# Antibody Fv variants against the antitoxin GhoS

The binder covered two helices of GhoS, one rich in acidic side chains, along with neighbouring strands and loops. GhoS is the endoribonuclease antitoxin of a type V toxin-antitoxin system. All structures and binding effects here were computed, not measured.

Target sequence: MSRFTVRVELHNNQPDDYEELHEKMLSAGFIKTITADNSGKTYKLPDAEYNYSSDESKDEVAKKAFEIAKTVRRFPSVLVTQSAGRYWINLRNEE

Starting Fv: VH: QVQLVQSGAEVKKPGASVKVSCKAFGYTSTDYTMHWVRQAPGQGLEWVGWIFPDSGYRRYAQKFQGRVTMTRDTSISTAYMELSRLRSDDTAVYYCARLDSGPHPLSFSWGQGTMVTVSS VL: DIQMTQSPSSVSASVGDRVTIACQASQYVIDGVNWYQQRPGKAPQLLIYAASRLASGVPSRFSGSGSGTDFTLTINSLQPEDFATYYCQQVLNSPRTFGGGTKLEIK

Numbering ran sequentially along each chain. Binder residues are labelled VH or VL; unlabelled residues are the target's. Each variant was built on, and compared with, the incumbent, the best design so far.

## 1. VL position 31

VL D31, which formed a salt bridge with K64, was mutated to N. This made predicted binding stronger, and the variant became the incumbent. The asparagine still touched K64, but also met A28 and hydrogen-bonded to its backbone, which probably outweighed the lost charge pair.

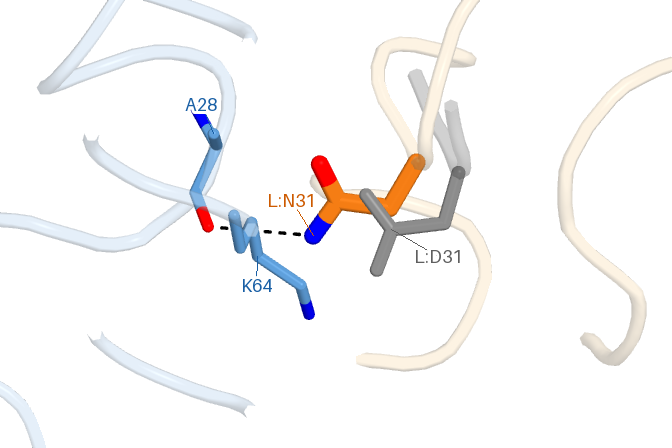
VL D to N at position 31 near A28 and K64, with the old side chain gray, the new one orange and target residues blue. In every panel, a dashed line is a polar contact in that particular model; a bond that most other predictions lack is treated as absent in the text.

## 2. VH positions 52, 55 and 101

The mutations were F to M at position 52, S to T at 55 and S to A at 101. VH F52 had touched E19, VH S55 had hydrogen-bonded to it, and VH S101 had grazed T33. Modelled in complex, the variant seemed a weaker binder. The methionine added H22 and the alanine engaged L26 and T33, while the threonine lost the E19 hydrogen bond. No single cause stood out.

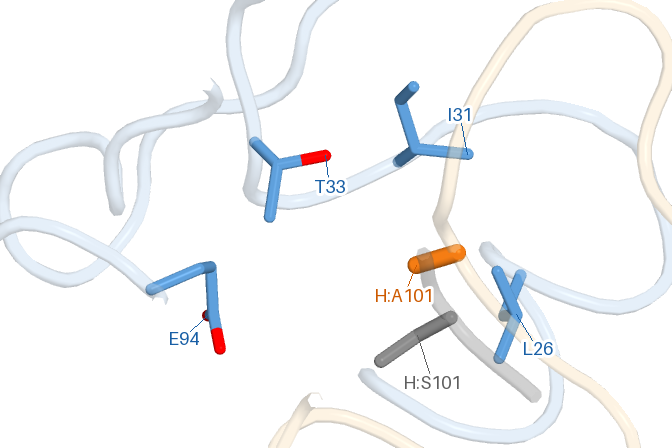
VH S to A at position 101, with L26, I31 and T33.

## 3. VH positions 27 and 106, VL position 96

VH Y to R at position 27 and L to W at 106 accompanied VL R to T at 96. The old residues had contacted E94 and E95, L26, and E23, respectively. The model expected binding to fall sharply and could not place the binder reliably. Losing the E23 salt bridge or crowding L26 may have contributed.

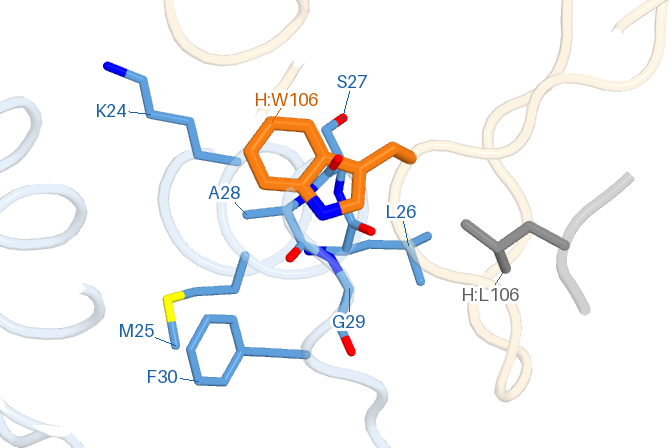
VH L to W at position 106, overlaid on the incumbent's pose near L26 and S27.

## 4. VH position 57

Y to L at position 57 replaced a ring that lay against D16 and E19 and hydrogen-bonded to E20. Predicted binding worsened. Leucine kept the packing but lacked the hydroxyl for E20, and VH T33 and VH H35 lost their bonds to E23. Together, these losses may have loosened the hold on the acidic helix.

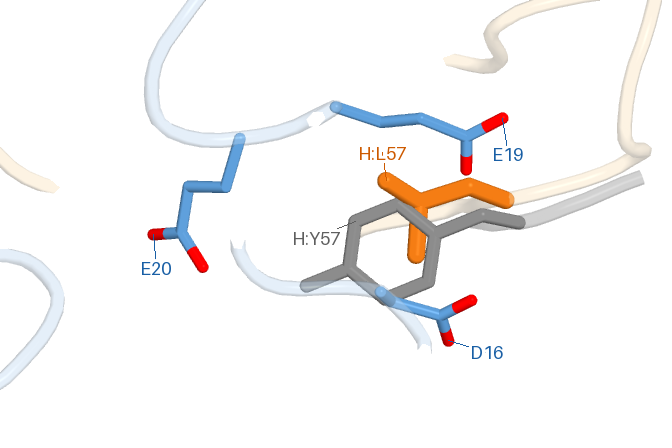
VH Y to L at position 57, with D16, E19 and E20.

## 5. VH position 35, VL positions 94 and 96

VH H to Y at position 35 came with VL S to Y at 94 and R to Q at 96. The histidine and arginine had bonded to E23; the serine had brushed E20. The combination probably impaired binding, as modelled. VH Y35 hydrogen-bonded to E23 and VL Y94 to E20, but the neutral glutamine lost the salt bridge, a likely cost.

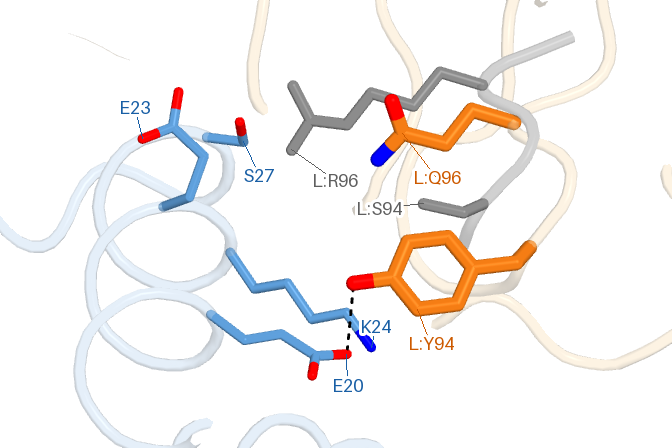
VL R to Q at position 96 and S to Y at 94, with E20 and E23.

## 6. VH positions 52 and 103, VL position 30

This variant combined VH F to K at position 52, VH P to Y at 103 and VL I to Y at 30. The phenylalanine had touched E19, the proline had skimmed I31, T35 and T42, and the isoleucine had rested on E67 and I68. The mutations made predicted binding much weaker. No dependable complex emerged to explain why.

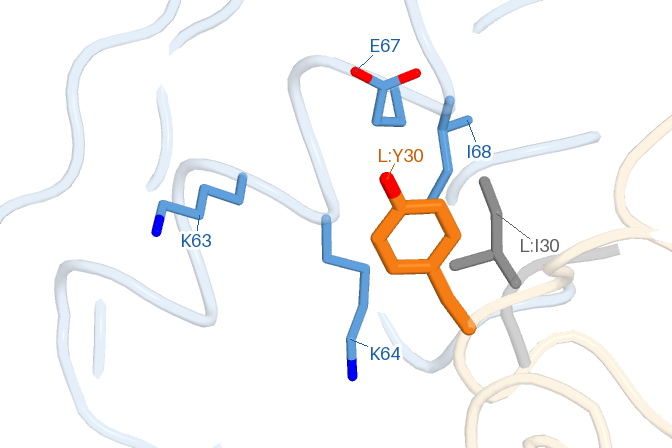
VL I to Y at position 30, with E67 and I68.

## 7. VH positions 52 and 104, VL position 32

VH F to M at position 52 and H to Y at 104 accompanied VL G to M at 32. Only the phenylalanine had held a steady contact, with E19. In the modelled complex this seemed a stronger binder, and it became the incumbent.

VH Y104 lay against G29 and I31 and hydrogen-bonded to the G29 and S53 backbones. VL M32 nestled among K24, A28 and I68, while VH M52 touched E19 and E23. Recruiting two idle positions probably helped, though neither was tested alone.

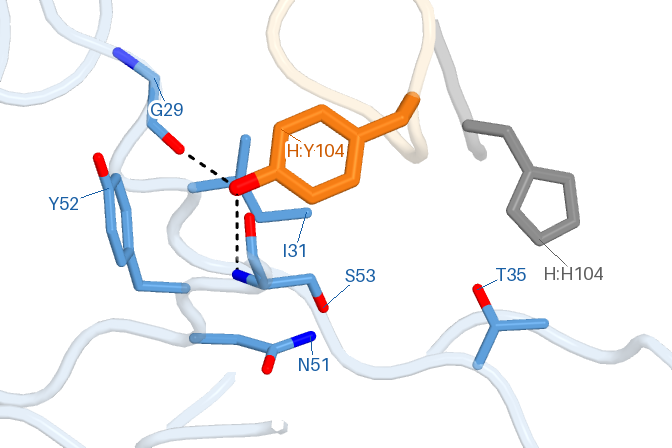
VH H to Y at position 104, with G29, I31 and S53.

## 8. VH positions 50, 52 and 102

The mutations were W to K at position 50, M to Y at 52 and G to V at 102. The first two sites had covered E19, E20 and E23, and the glycine backbone had bonded to T33. The model expected binding to hold, and the incumbent stayed. The lysine's new salt bridge with E23 perhaps offset lost hydrogen bonds to T33, E20 and G29.

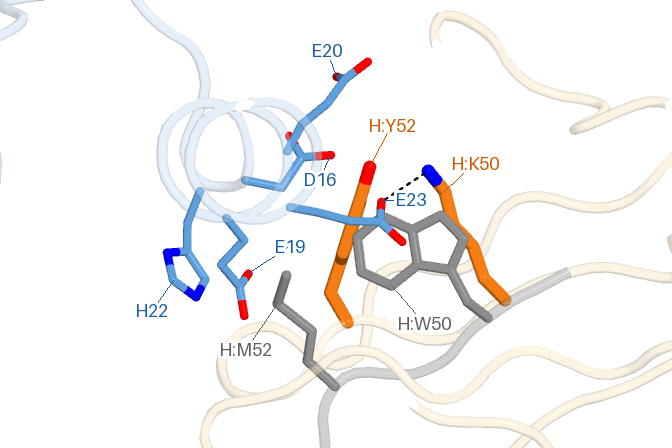
VH M to Y at position 52 and W to K at 50, with E19, E20 and E23.

## 9. VH positions 101 and 104, VL position 96

VH S to N at position 101 and Y to I at 104 joined VL R to H at 96. The serine had touched L26, the tyrosine had bonded to G29 and S53, and the arginine had paired with E23. Computed binding worsened. The isoleucine retained only I31, and the other two made glancing contacts. Losing the tyrosine's bonds and the salt bridge plausibly explained the decline.

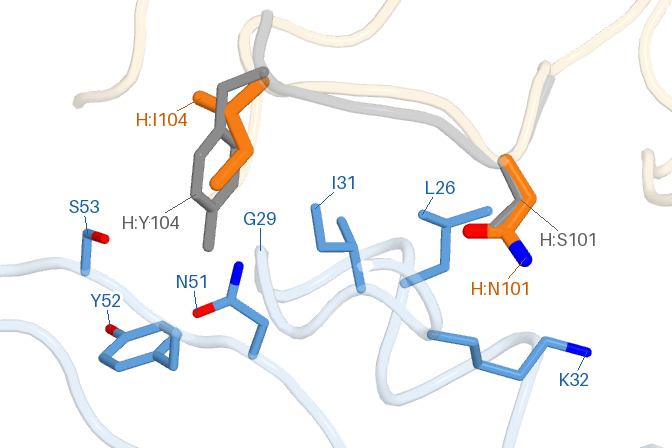
VH Y to I at position 104 and S to N at 101, with L26, G29 and I31.

## 10. VH positions 50, 57 and 59

W to H at position 50, Y to K at 57 and R to S at 59 replaced residues that together contacted D16, E19, E20 and E23. By prediction, this probably made no difference to binding, so the incumbent remained. The replacements hardly reached the target, although VH M52 and VH P53 gained packing. The contacts did not explain such tolerance.

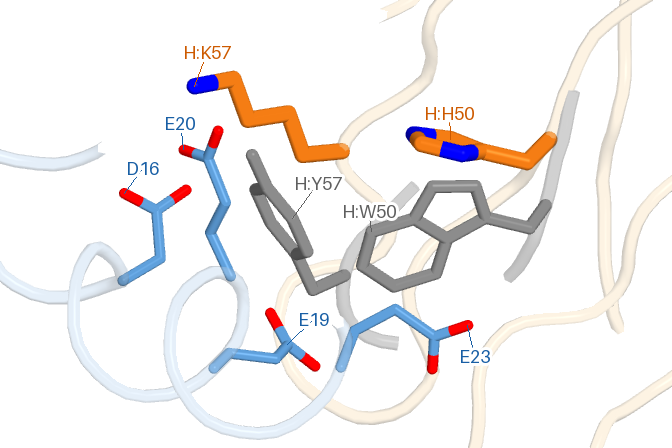
VH Y to K at position 57 and W to H at 50, with D16, E20 and E23.

## 11. VH position 102, VL positions 32 and 92

VH G to Y at position 102 came with VL M to S at 32 and L to S at 92. The glycine had bonded to T33, while the methionine and leucine had covered K24, A28, I68 and T71. The mutations made predicted binding far weaker. The tyrosine touched E94 instead of T33, and the serines kept only the VL 92 backbone bond to K24. Stripping nonpolar bulk probably contributed.

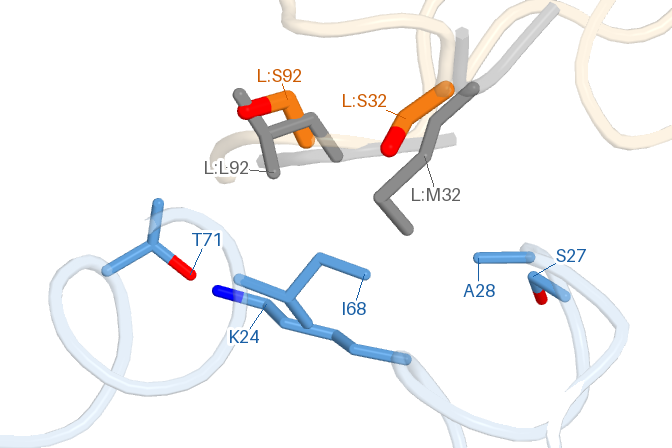
VL M to S at position 32 and L to S at 92, with K24, A28, I68 and T71.

## 12. VH position 33

T to K at position 33 lengthened a side chain that rested on E23. Modelled with the target, the variant appeared a weaker binder. Lysine formed a salt bridge with E23, but other hydrogen bonds to E23, E20 and G29 disappeared, suggesting that its length disturbed the fit.

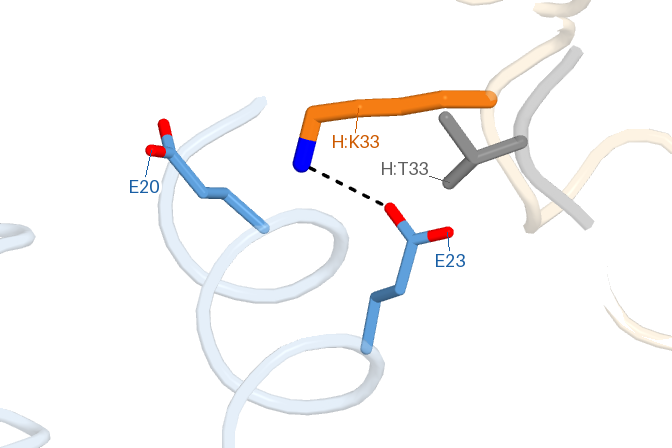
VH T to K at position 33 near E20 and E23, with the incumbent overlaid on the new pose.

## 13. VL position 96

R to K at position 96 exchanged the salt-bridge partner of E23. Binding was expected to hold, and the incumbent stayed. Lysine preserved the bridge, suggesting that positive charge mattered more than arginine's shape.

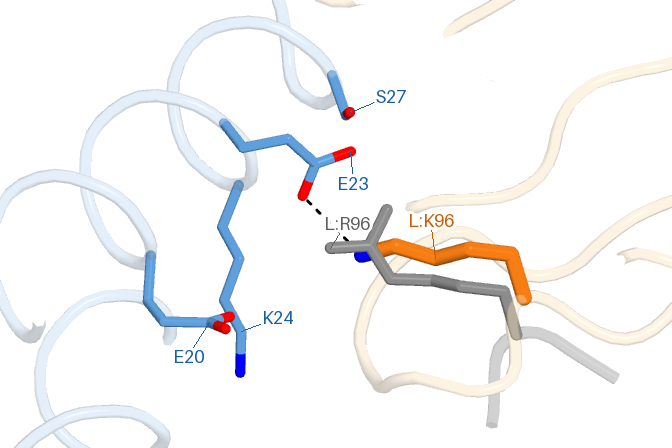
VL R to K at position 96, with E20 and E23.

## 14. VH positions 33 and 103, VL position 96

VH T to V at position 33 and P to E at 103 accompanied VL R to K at 96. The threonine and arginine had contacted E23; the proline had skimmed I31, T33, T35 and T42. Predicted binding improved, giving a new incumbent. Valine and lysine maintained the E23 contacts, and the glutamate only grazed I31. The benefit may have been indirect, as VH D31 and VH M52 gained contacts with H22.

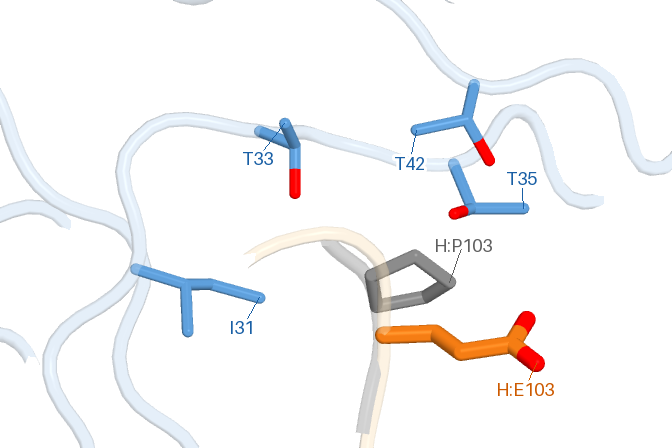
VH P to E at position 103, with I31, T33, T35 and T42.

## 15. VH positions 55 and 58, VL position 91

VH S to T at position 55 and R to T at 58 joined VL V to T at 91. The serine had bonded to E19, the valine had touched S27, and the arginine had lacked a steady partner. As modelled, the mutations probably left binding unchanged, and they were not kept. VH T55 merely packed against E19 and VL T91 brushed S27, so the earlier contacts seemed dispensable.

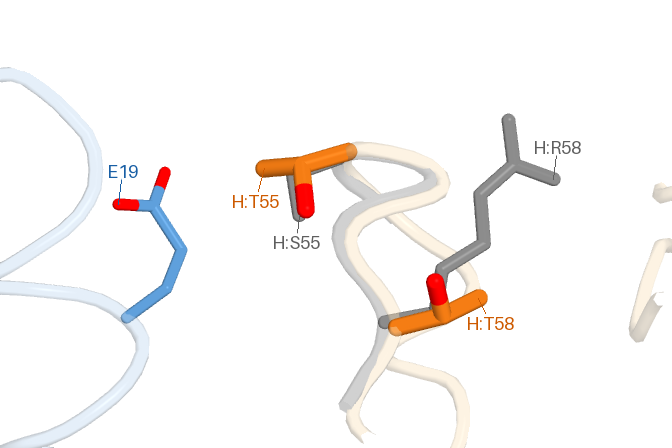
VH S to T at position 55 and R to T at 58, with E19.

## What the predictions favored

Variant 14 was the best design, with far stronger predicted binding than the start. It carried VH V33, VH M52, VH E103, VH Y104, VL N31, VL M32 and VL K96.

Final Fv: VH: QVQLVQSGAEVKKPGASVKVSCKAFGYTSTDYVMHWVRQAPGQGLEWVGWIMPDSGYRRYAQKFQGRVTMTRDTSISTAYMELSRLRSDDTAVYYCARLDSGEYPLSFSWGQGTMVTVSS VL: DIQMTQSPSSVSASVGDRVTIACQASQYVINMVNWYQQRPGKAPQLLIYAASRLASGVPSRFSGSGSGTDFTLTINSLQPEDFATYYCQQVLNSPKTFGGGTKLEIK

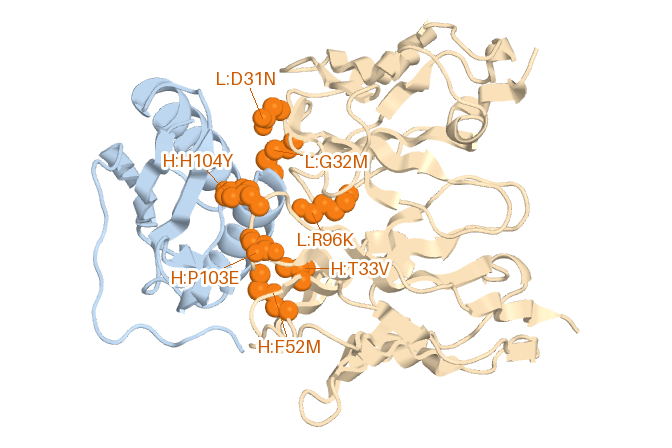
The final complex, with GhoS pale blue, the binder pale orange and mutated side chains as orange spheres.

The predictions favored arginine or lysine at VL 96 facing E23, a compact residue at VH 33, and asparagine over aspartate at VL 31. Combined mutations also pointed to nonpolar bulk at VL 32 and VL 92, against A28, I68 and T71, and to tyrosine at VH 104 for bonding to the target's backbone.

Changes to avoid included an uncharged VL 96, serines at both VL 32 and VL 92, and leucine at VH 57, although that VH loop tolerated other combined changes. Charge pairing alone was a poor guide: lysine at VH 33 gained a salt bridge yet lowered predicted binding.